# Side-chain choices at an antibody interface with a Vibrio DUF3168 protein

A surface that mixes hydrophobic, polar and charged groups poses a chemical problem: a binder must cover the nonpolar parts while compensating each polar group for the water it displaces. The site considered here, on a DUF3168 domain-containing protein from Vibrio, presented such a mixture across helices and neighboring loops. All structures were modeled, and every verdict on binding was a prediction drawn from the modeled interface rather than a measurement.

Target sequence: MNLEQALNAWLTTLTGLDCYWLKRPEKADNAVVYRCITPGVIPGNLRKTGIREDVYSLTVYHHDPDAGKQLANDIVDKLHEFNGVLNEGTASGYRIQLATLNGGFDQWLENEINPIYQFNLDFVIIH

Starting antibody Fv: VH: EVQLVQSGAEVKKPGSSVKVSCKASGYTFTSHYISWVRQAPGQGLEWMGEIDAKKGAAYYAQKFQGRVTITADESTSTAYMELSSLRSEDTAVYYCARPLVSRTSLDYWGQGTLVTVSS VL: NFMLTQPHSVSESPGKTVTISCTRSSGSIGLIYVQWYQQRPGSAPTTVIYRDSNRLSGVPDRFSGSIDSSSNSASLTISGLKTEDEADYYCQSVDDGTSSKVFGGGTKLTVL

Modelled complex:
């Protein structure tokens, strides 16, 4: 089990949206996309713990901007300062030492005919 | 005003099937899932499954997998739950309910449909 | 797969405060939102609390929801109890492995 699989399960359950690693399909509807944008401190082996510090981008795509913002807020509410096991007691269980909202900024772009709004969150995940 | 209006009570024999309808009004039908929950007499609430009213994809609780079929008709704003191979322990009130867009909670409930399974 | 355990019944006098607990057997209760439903005898359930602590429109502010991570439980607190609050109360969450909705066993509140 890896962090991407655990995030998929957790984000799907929390948001109720289809969740995609890396990018959403071209004709996708409301969705969450997650990806690692800054691979953390790894194989330097300075700490010998195998602990990673990765930055993950989580983007909520939604045609209703109020719903999209609420879902992004829900992600922050549950993940910011989380320490523990995502999906504990399931096959998707994955330990996170700490997840912290990086204070990143969201940017919104819309299609003129059927606009879709983006709410981007950058999380530093120590795992 | 959001309303979920269900079909009337039914009496069924063991081994048969029942199909309960849930007509939605007061909102855009395809903007929310429809969930089905049952309650046996004197018992608690039990989730059966739900449907994405826009895509038509249904999701079922493991207990009911293979016996329940949930469908939606966008043109009539109506969801349906069909339970087959009925047994006496399927006697219950069956509710439809509307999840929030996040799907974690239910905000409006139908009035319930009593299904009685007796020999 | 987890269970939500509620007391079978609670009772308290009008004007007093009652707390109904909902304990999750495995996994963190704080990771996925908890909801609370009220069901008066002979009626369909109605939603009281969603997203742990938010009241549905029209629900009095004497109803409140909270999460206690240390006991892995959620609580519904009803202050200033009224006889109309006499009902069954169910907590609900979602199984983050299957996305199935999970209900607690229900609590009968009696207002004496």
């Amino acid at each position: 089990m890896n962090l991407e699989q655990a995030l998929n399960a957790w984000l799907t359950t929390l948001t109720g949206l289809d969740c995609y690693w890396l990018k959403r399909p071209e004709k996708a509807d409301n969705a969450v996309v997650y990806r690692c944008i800054t691979p953390g401190v790894i194989p330097g082996n300075l700490r010998k713990t195998g602990i990673r510090e990765d930055v993950y981008s989580l983007t909520v795509y939604h045609h209703d901007p109020d719903a999209g913002k609420q879902l992004a807020n829900d992600i922050v509410d549950k993940l910011h300062e989380f320490n523990g096991v995502l999906n504990e007691g399931t096959a998707s269980g994955y330990r996170i030492q700490l997840a912290t909202l990086n204070g990143g900024f969201d940017q919104w772009l819309e299609n003129e005919i059927n606009p879709i709004y983006q709410f981007n969150l950058d999380f530093v995940i120590i795992h | 005003e959001v309303q979920l209006v269900q079909s009337g009570a039914e009496v069924k024999k063991p081994g048969s099937s029942v199909k309960v309808s849930c007509k939605a009004s007061g909102y855009t039908f395809t903007s929310h899932y429809i969930s089905w929950v049952r309650q046996a007499p004197g018992q608690g609430l039990e989730w059966m499954g739900e449907i994405d009213a826009k895509k038509g994809a249904a999701y079922y609780a493991q207990k009911f997998q293979g016996r329940v079929t949930i469908t939606a008709d966008e043109s009539t704003s109506t969801a349906y739950m069909e339970l087959s191979s009925l047994r006496s322990e399927d006697t219950a009130v069956y509710y439809c309910a509307r999840p929030l867009v996040s799907r974690t909670s239910l905000d409006y409930w139908g009035q319930g449909t009593l299904v009685t399974v007796s020999s | 797969n987890f269970m939500l355990t509620q007391p079978h019944s609670v009772s308290e006098s009008p004007g007093k405060t009652v707390t109904i607990s909902c304990t999750r057997s495995s996994g963190s209760i704080g990771l996925i939102y908890v909801q609370w439903y009220q069901q008066r005898p002979g009626s369909a359930p109605t939603t009281v609390i969603y997203r742990d602590s938010n009241r549905l429109s029209g629900v009095p502010d004497r109803f409140s929801g909270s999460i206690d991570s240390s006991s892995n439980s959620a609580s519904l607190t009803i202050s200033g109890l009224k006889t109309e609050d006499e009902a069954d109360y169910y907590c609900q969450s979602v199984d983050d492995g299957t996305s199935s909705k999970v209900f607690g066993g229900g609590t009968k509140l009696t207002v004496l």

The prefixes H: and L: mark the antibody's heavy and light chains, and target residues carry no prefix. Numbering is sequential along each chain.

In the starting model, CDR-L1 lay against W10, L14, F82 and L86 and, together with CDR-L2, engaged the charged helical residues D74, D77 and K78. CDR-L3 gathered around T13, while the heavy chain reached L14, G16, D18 and D29. Each candidate was made from, and compared with, the best design so far, called the working design.

## 1. Position L:31

Changing L to W at position L:31 was predicted to be damaging. The leucine had rested against W10, F82 and L86, with its backbone hydrogen-bonded to W10. The candidate could not be placed reliably, so crowding by the larger indole remained an inference.

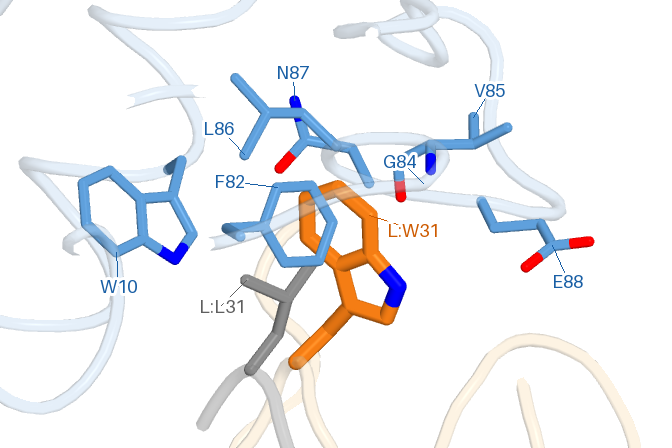
L to W at position L:31, overlaid on the earlier pose near W10, F82 and L86, with the old side chain gray, the new one orange and target residues blue. Each close-up shows one of several predicted models, with close polar atoms joined by dashes; the text counts only contacts that most of the models share.

## 2. Position L:33

The edit of Y to R at position L:33 brought a large predicted loss. Tyrosine had packed against L14, D74 and K78 while hydrogen-bonding to D74 and D77. No dependable pose emerged for the candidate; arginine might have suited the aspartates, but probably could not replace the ring's packing.

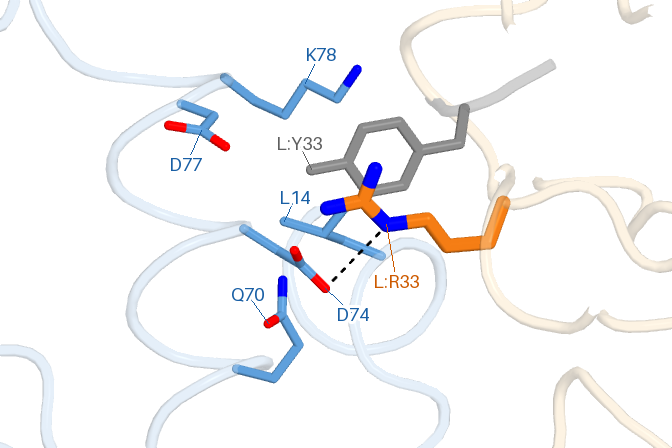
Y to R at position L:33, with L14, D74, D77 and K78.

## 3. Position L:51

The calculation strongly disfavored R to H at position L:51. Arginine had lain along Q70 and formed a salt bridge with D74. Histidine, shorter and mostly neutral, presumably could not sustain that pairing, although its placement was uncertain.

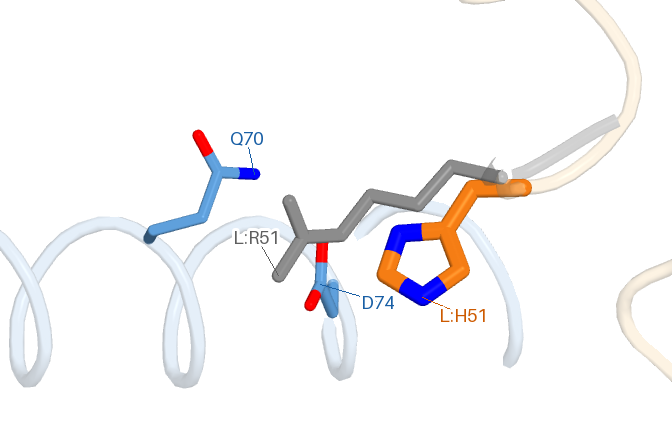
R to H at position L:51, overlaid on the earlier pose beside Q70 and D74.

## 4. Position H:103

With R to P at position H:103, the candidate came out behind in the prediction. This CDR-H3 arginine had touched G16 and hydrogen-bonded to its backbone. Proline cannot donate a hydrogen bond, which may have mattered here, but the model was too uncertain to show new contacts.

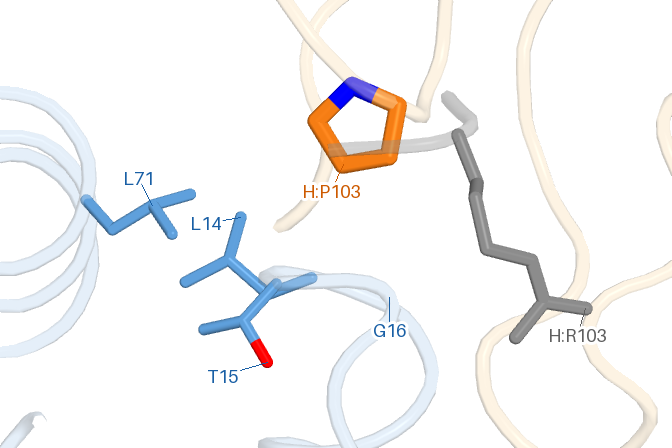
R to P at position H:103, overlaid on the earlier pose near T15, G16 and L71.

## 5. Position L:96

The edit of D to G at position L:96 was predicted to be advantageous and entered the working design. Glycine kept the backbone hydrogen bond to T13 while giving up aspartate's packing against T13 and N87. The aspartate may have cost more in crowding or desolvation than those contacts returned.

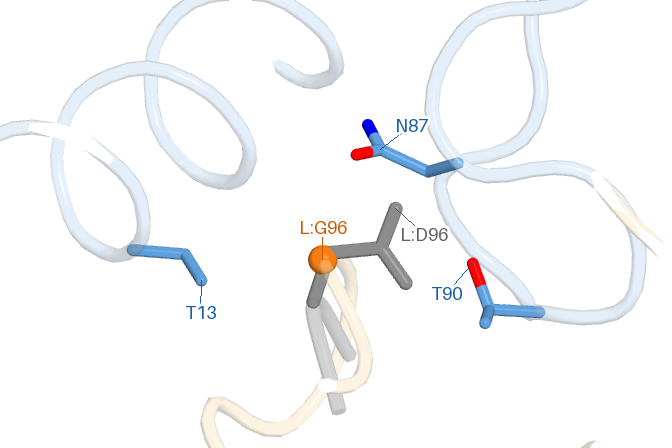
D to G at position L:96, with T13, N87 and T90.

## 6. Position L:94

Changing V to S at position L:94 gave a predicted gain and was also carried forward. Valine had pressed against T13, whereas serine only grazed it, and L:S99 now packed against that threonine. The smaller residue plausibly let CDR-L3 settle more comfortably around T13.

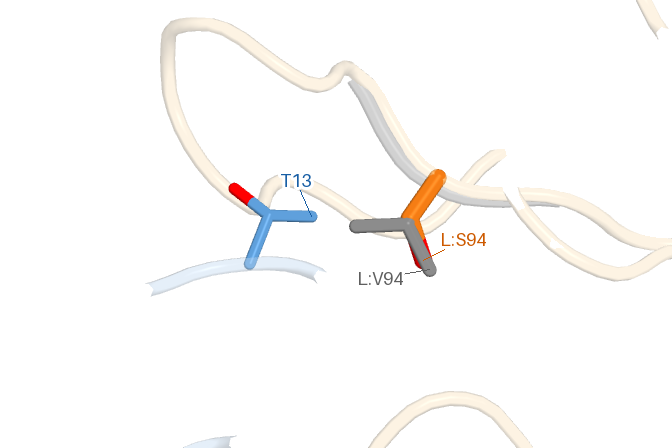
V to S at position L:94, beside T13.

## 7. Position L:95

The candidate with D to N at position L:95 was disfavored by the calculation. Aspartate had made only glancing contact with T13 and T90. Asparagine hydrogen-bonded to the backbone of E88, but L:S99 lost both its hydrogen bond and its packing with T13, apparently a poor exchange.

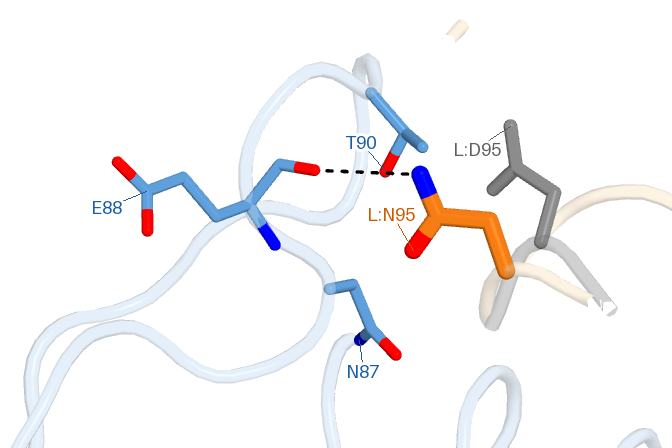
D to N at position L:95, with N87, E88 and T90.

## 8. Position H:33

Changing Y to H at position H:33 was predicted to be severely damaging. The CDR-H1 tyrosine had merely brushed G16; histidine made no consistent contact, and the packing of L:S99 on T13 disappeared. These small changes did not explain the size of the loss.

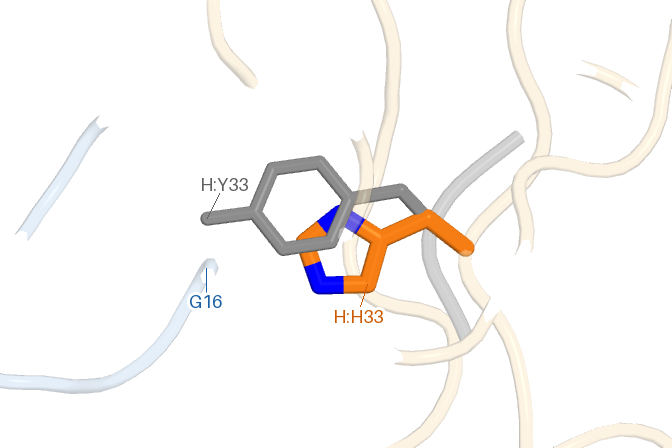
Y to H at position H:33, near G16.

## 9. Position L:27

With G to R at position L:27, the candidate fell far behind in the prediction. Glycine had scarcely reached E88. Arginine lay against it without forming a salt bridge, and L:S99 no longer packed on T13. CDR-L1 may have depended on glycine's backbone freedom.

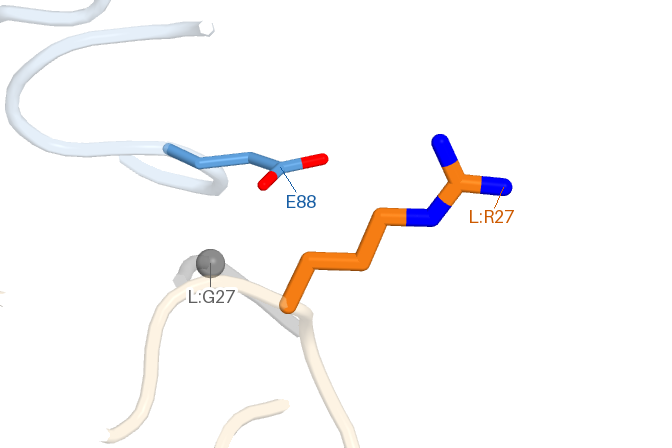
G to R at position L:27, beside E88.

## 10. Position L:31

The edit of L to F at position L:31 produced a large predicted loss. Phenylalanine retained contact with W10, F82 and L86 and added K78, but the backbone hydrogen bond to W10 vanished, as did the packing of L:S99 on T13. Together with the tryptophan result, this suggested that the patch accommodated a branched aliphatic group better than a rigid ring.

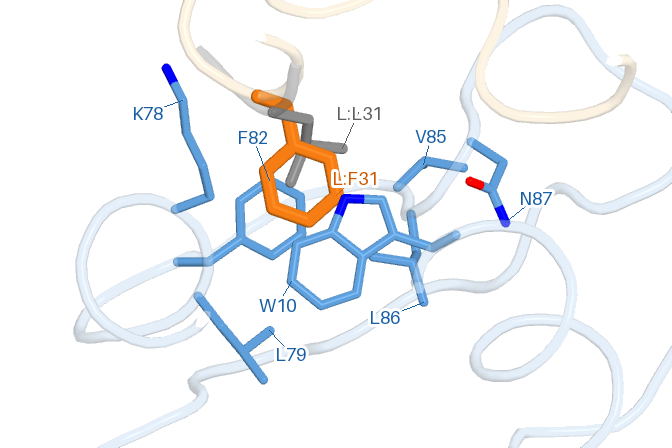
L to F at position L:31, with W10, K78, F82 and L86.

## 11. Position H:55

The calculation disfavored K to Y at position H:55. In CDR-H2, lysine's salt bridge with D18 gave way to a hydrogen bond from tyrosine to D29. A neutral donor seemed a poorer partner than a cation for these acidic loop residues.

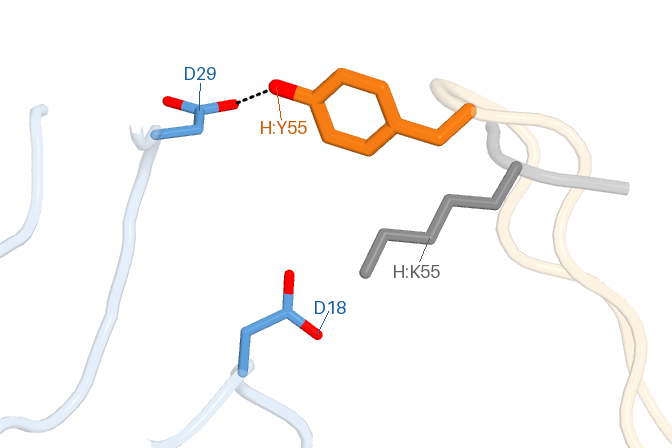
K to Y at position H:55, with D18 and D29.

## 12. Position L:27

Changing G to K at position L:27 was predicted to be highly damaging. Where glycine had hardly touched E88, lysine packed against it and added a backbone hydrogen bond. The contacts did not account for the result, which, as with arginine, hinted at a conformational role for glycine.

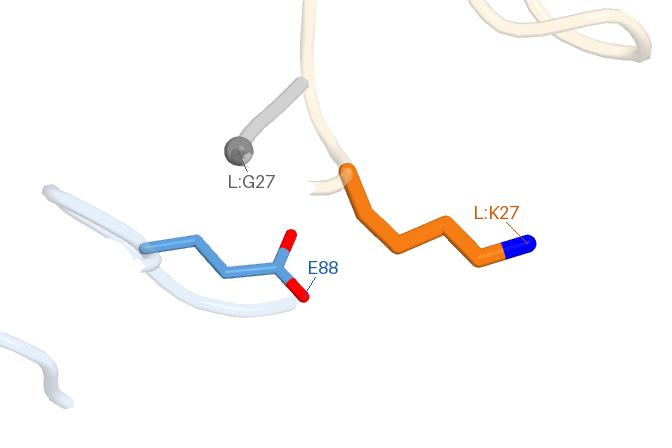
G to K at position L:27, beside E88.

## 13. Position L:96

The candidate with G to R at position L:96 came out far behind in the prediction. Glycine had hydrogen-bonded to T13 through its backbone, while the arginine variant yielded no trustworthy arrangement. Since both aspartate and arginine trailed glycine, limited space or backbone geometry seemed a likelier cause than the sign of the charge.

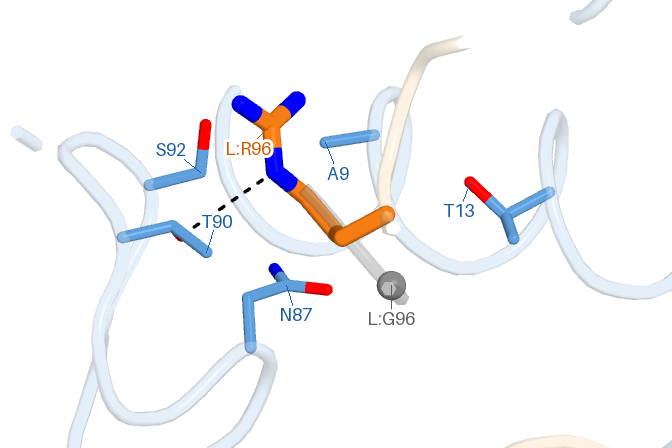
G to R at position L:96, with A9, T13, N87, T90 and S92.

## 14. Position H:103

The edit of R to P at position H:103, now made alongside L:G96 and L:S94, came out ahead in the prediction and joined the working design. In this background, arginine still touched G16 but lacked its earlier hydrogen bond. Proline instead set its nonpolar ring against T15 and L71. Having no hydrogen bond to forfeit may explain the reversal from candidate 4, though neither light-chain edit could be singled out as responsible.

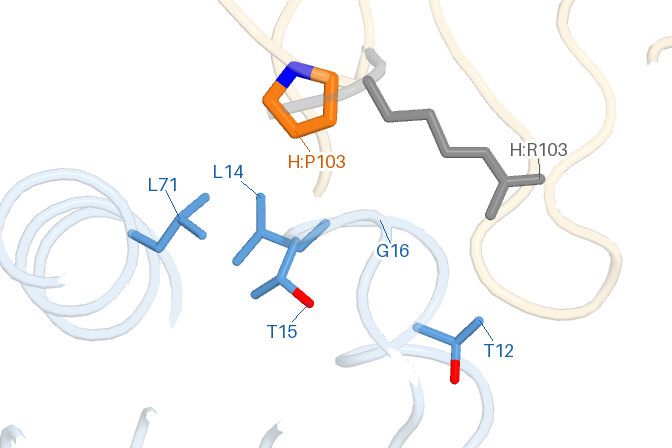
R to P at position H:103, with T15, G16 and L71.

## 15. Position L:97

Changing G to F at position L:97 gave a predicted loss. Phenylalanine packed against A9, N87, T90 and S92, which glycine had only skimmed, while L:D52 came close to the similarly charged D77. That repulsion, or the covering of mostly polar groups by a nonpolar ring, may have outweighed the added contact.

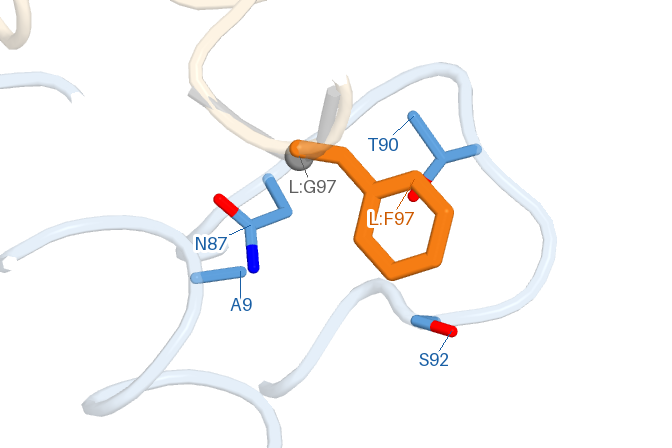
G to F at position L:97, with A9, N87, T90 and S92.

## What the predictions favored

Candidate 14 was the best design overall, far ahead of the start in the prediction and with a confidently modeled interface. It combined D to G at position L:96, V to S at position L:94 and R to P at position H:103.

Final sequence: VH: EVQLVQSGAEVKKPGSSVKVSCKASGYTFTSHYISWVRQAPGQGLEWMGEIDAKKGAAYYAQKFQGRVTITADESTSTAYMELSSLRSEDTAVYYCARPLVSPTSLDYWGQGTLVTVSS VL: NFMLTQPHSVSESPGKTVTISCTRSSGSIGLIYVQWYQQRPGSAPTTVIYRDSNRLSGVPDRFSGSIDSSSNSASLTISGLKTEDEADYYCQSSDGGTSSKVFGGGTKLTVL

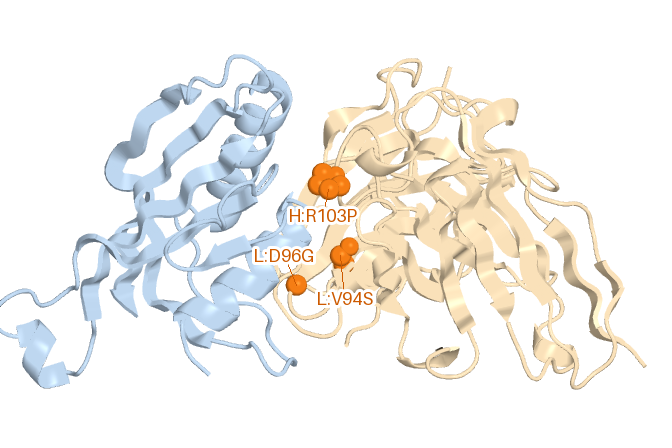
The whole final complex, with the target pale blue, the binder pale orange and the side chains that differ from the start as orange spheres.

The predictions favored aliphatic packing on the hydrophobic patch, where L:L31 met W10, F82 and L86, supported by L:I32 and H:T104 against L14. The charged helix was best served by the ring and hydroxyl of L:Y33 and by the salt bridge from L:R51 to D74. A cation was likewise preferred at H:55, opposite D18. The salt bridges from H:K54 to D29 and from L:D52 to K78 persisted, although those positions were never varied.

Around T13, the calculation favored a CDR-L3 with small side chains, hydrogen-bonding through L:S99 and the backbones of L:D95 and L:G96. Proline at H:103 was advantageous only with that edited loop in place. The predictions argued against aromatic rings at L:31 or L:97, long cations in place of glycine at L:27 or L:96, histidine at H:33 or L:51, and new contacts made at the expense of those with T13.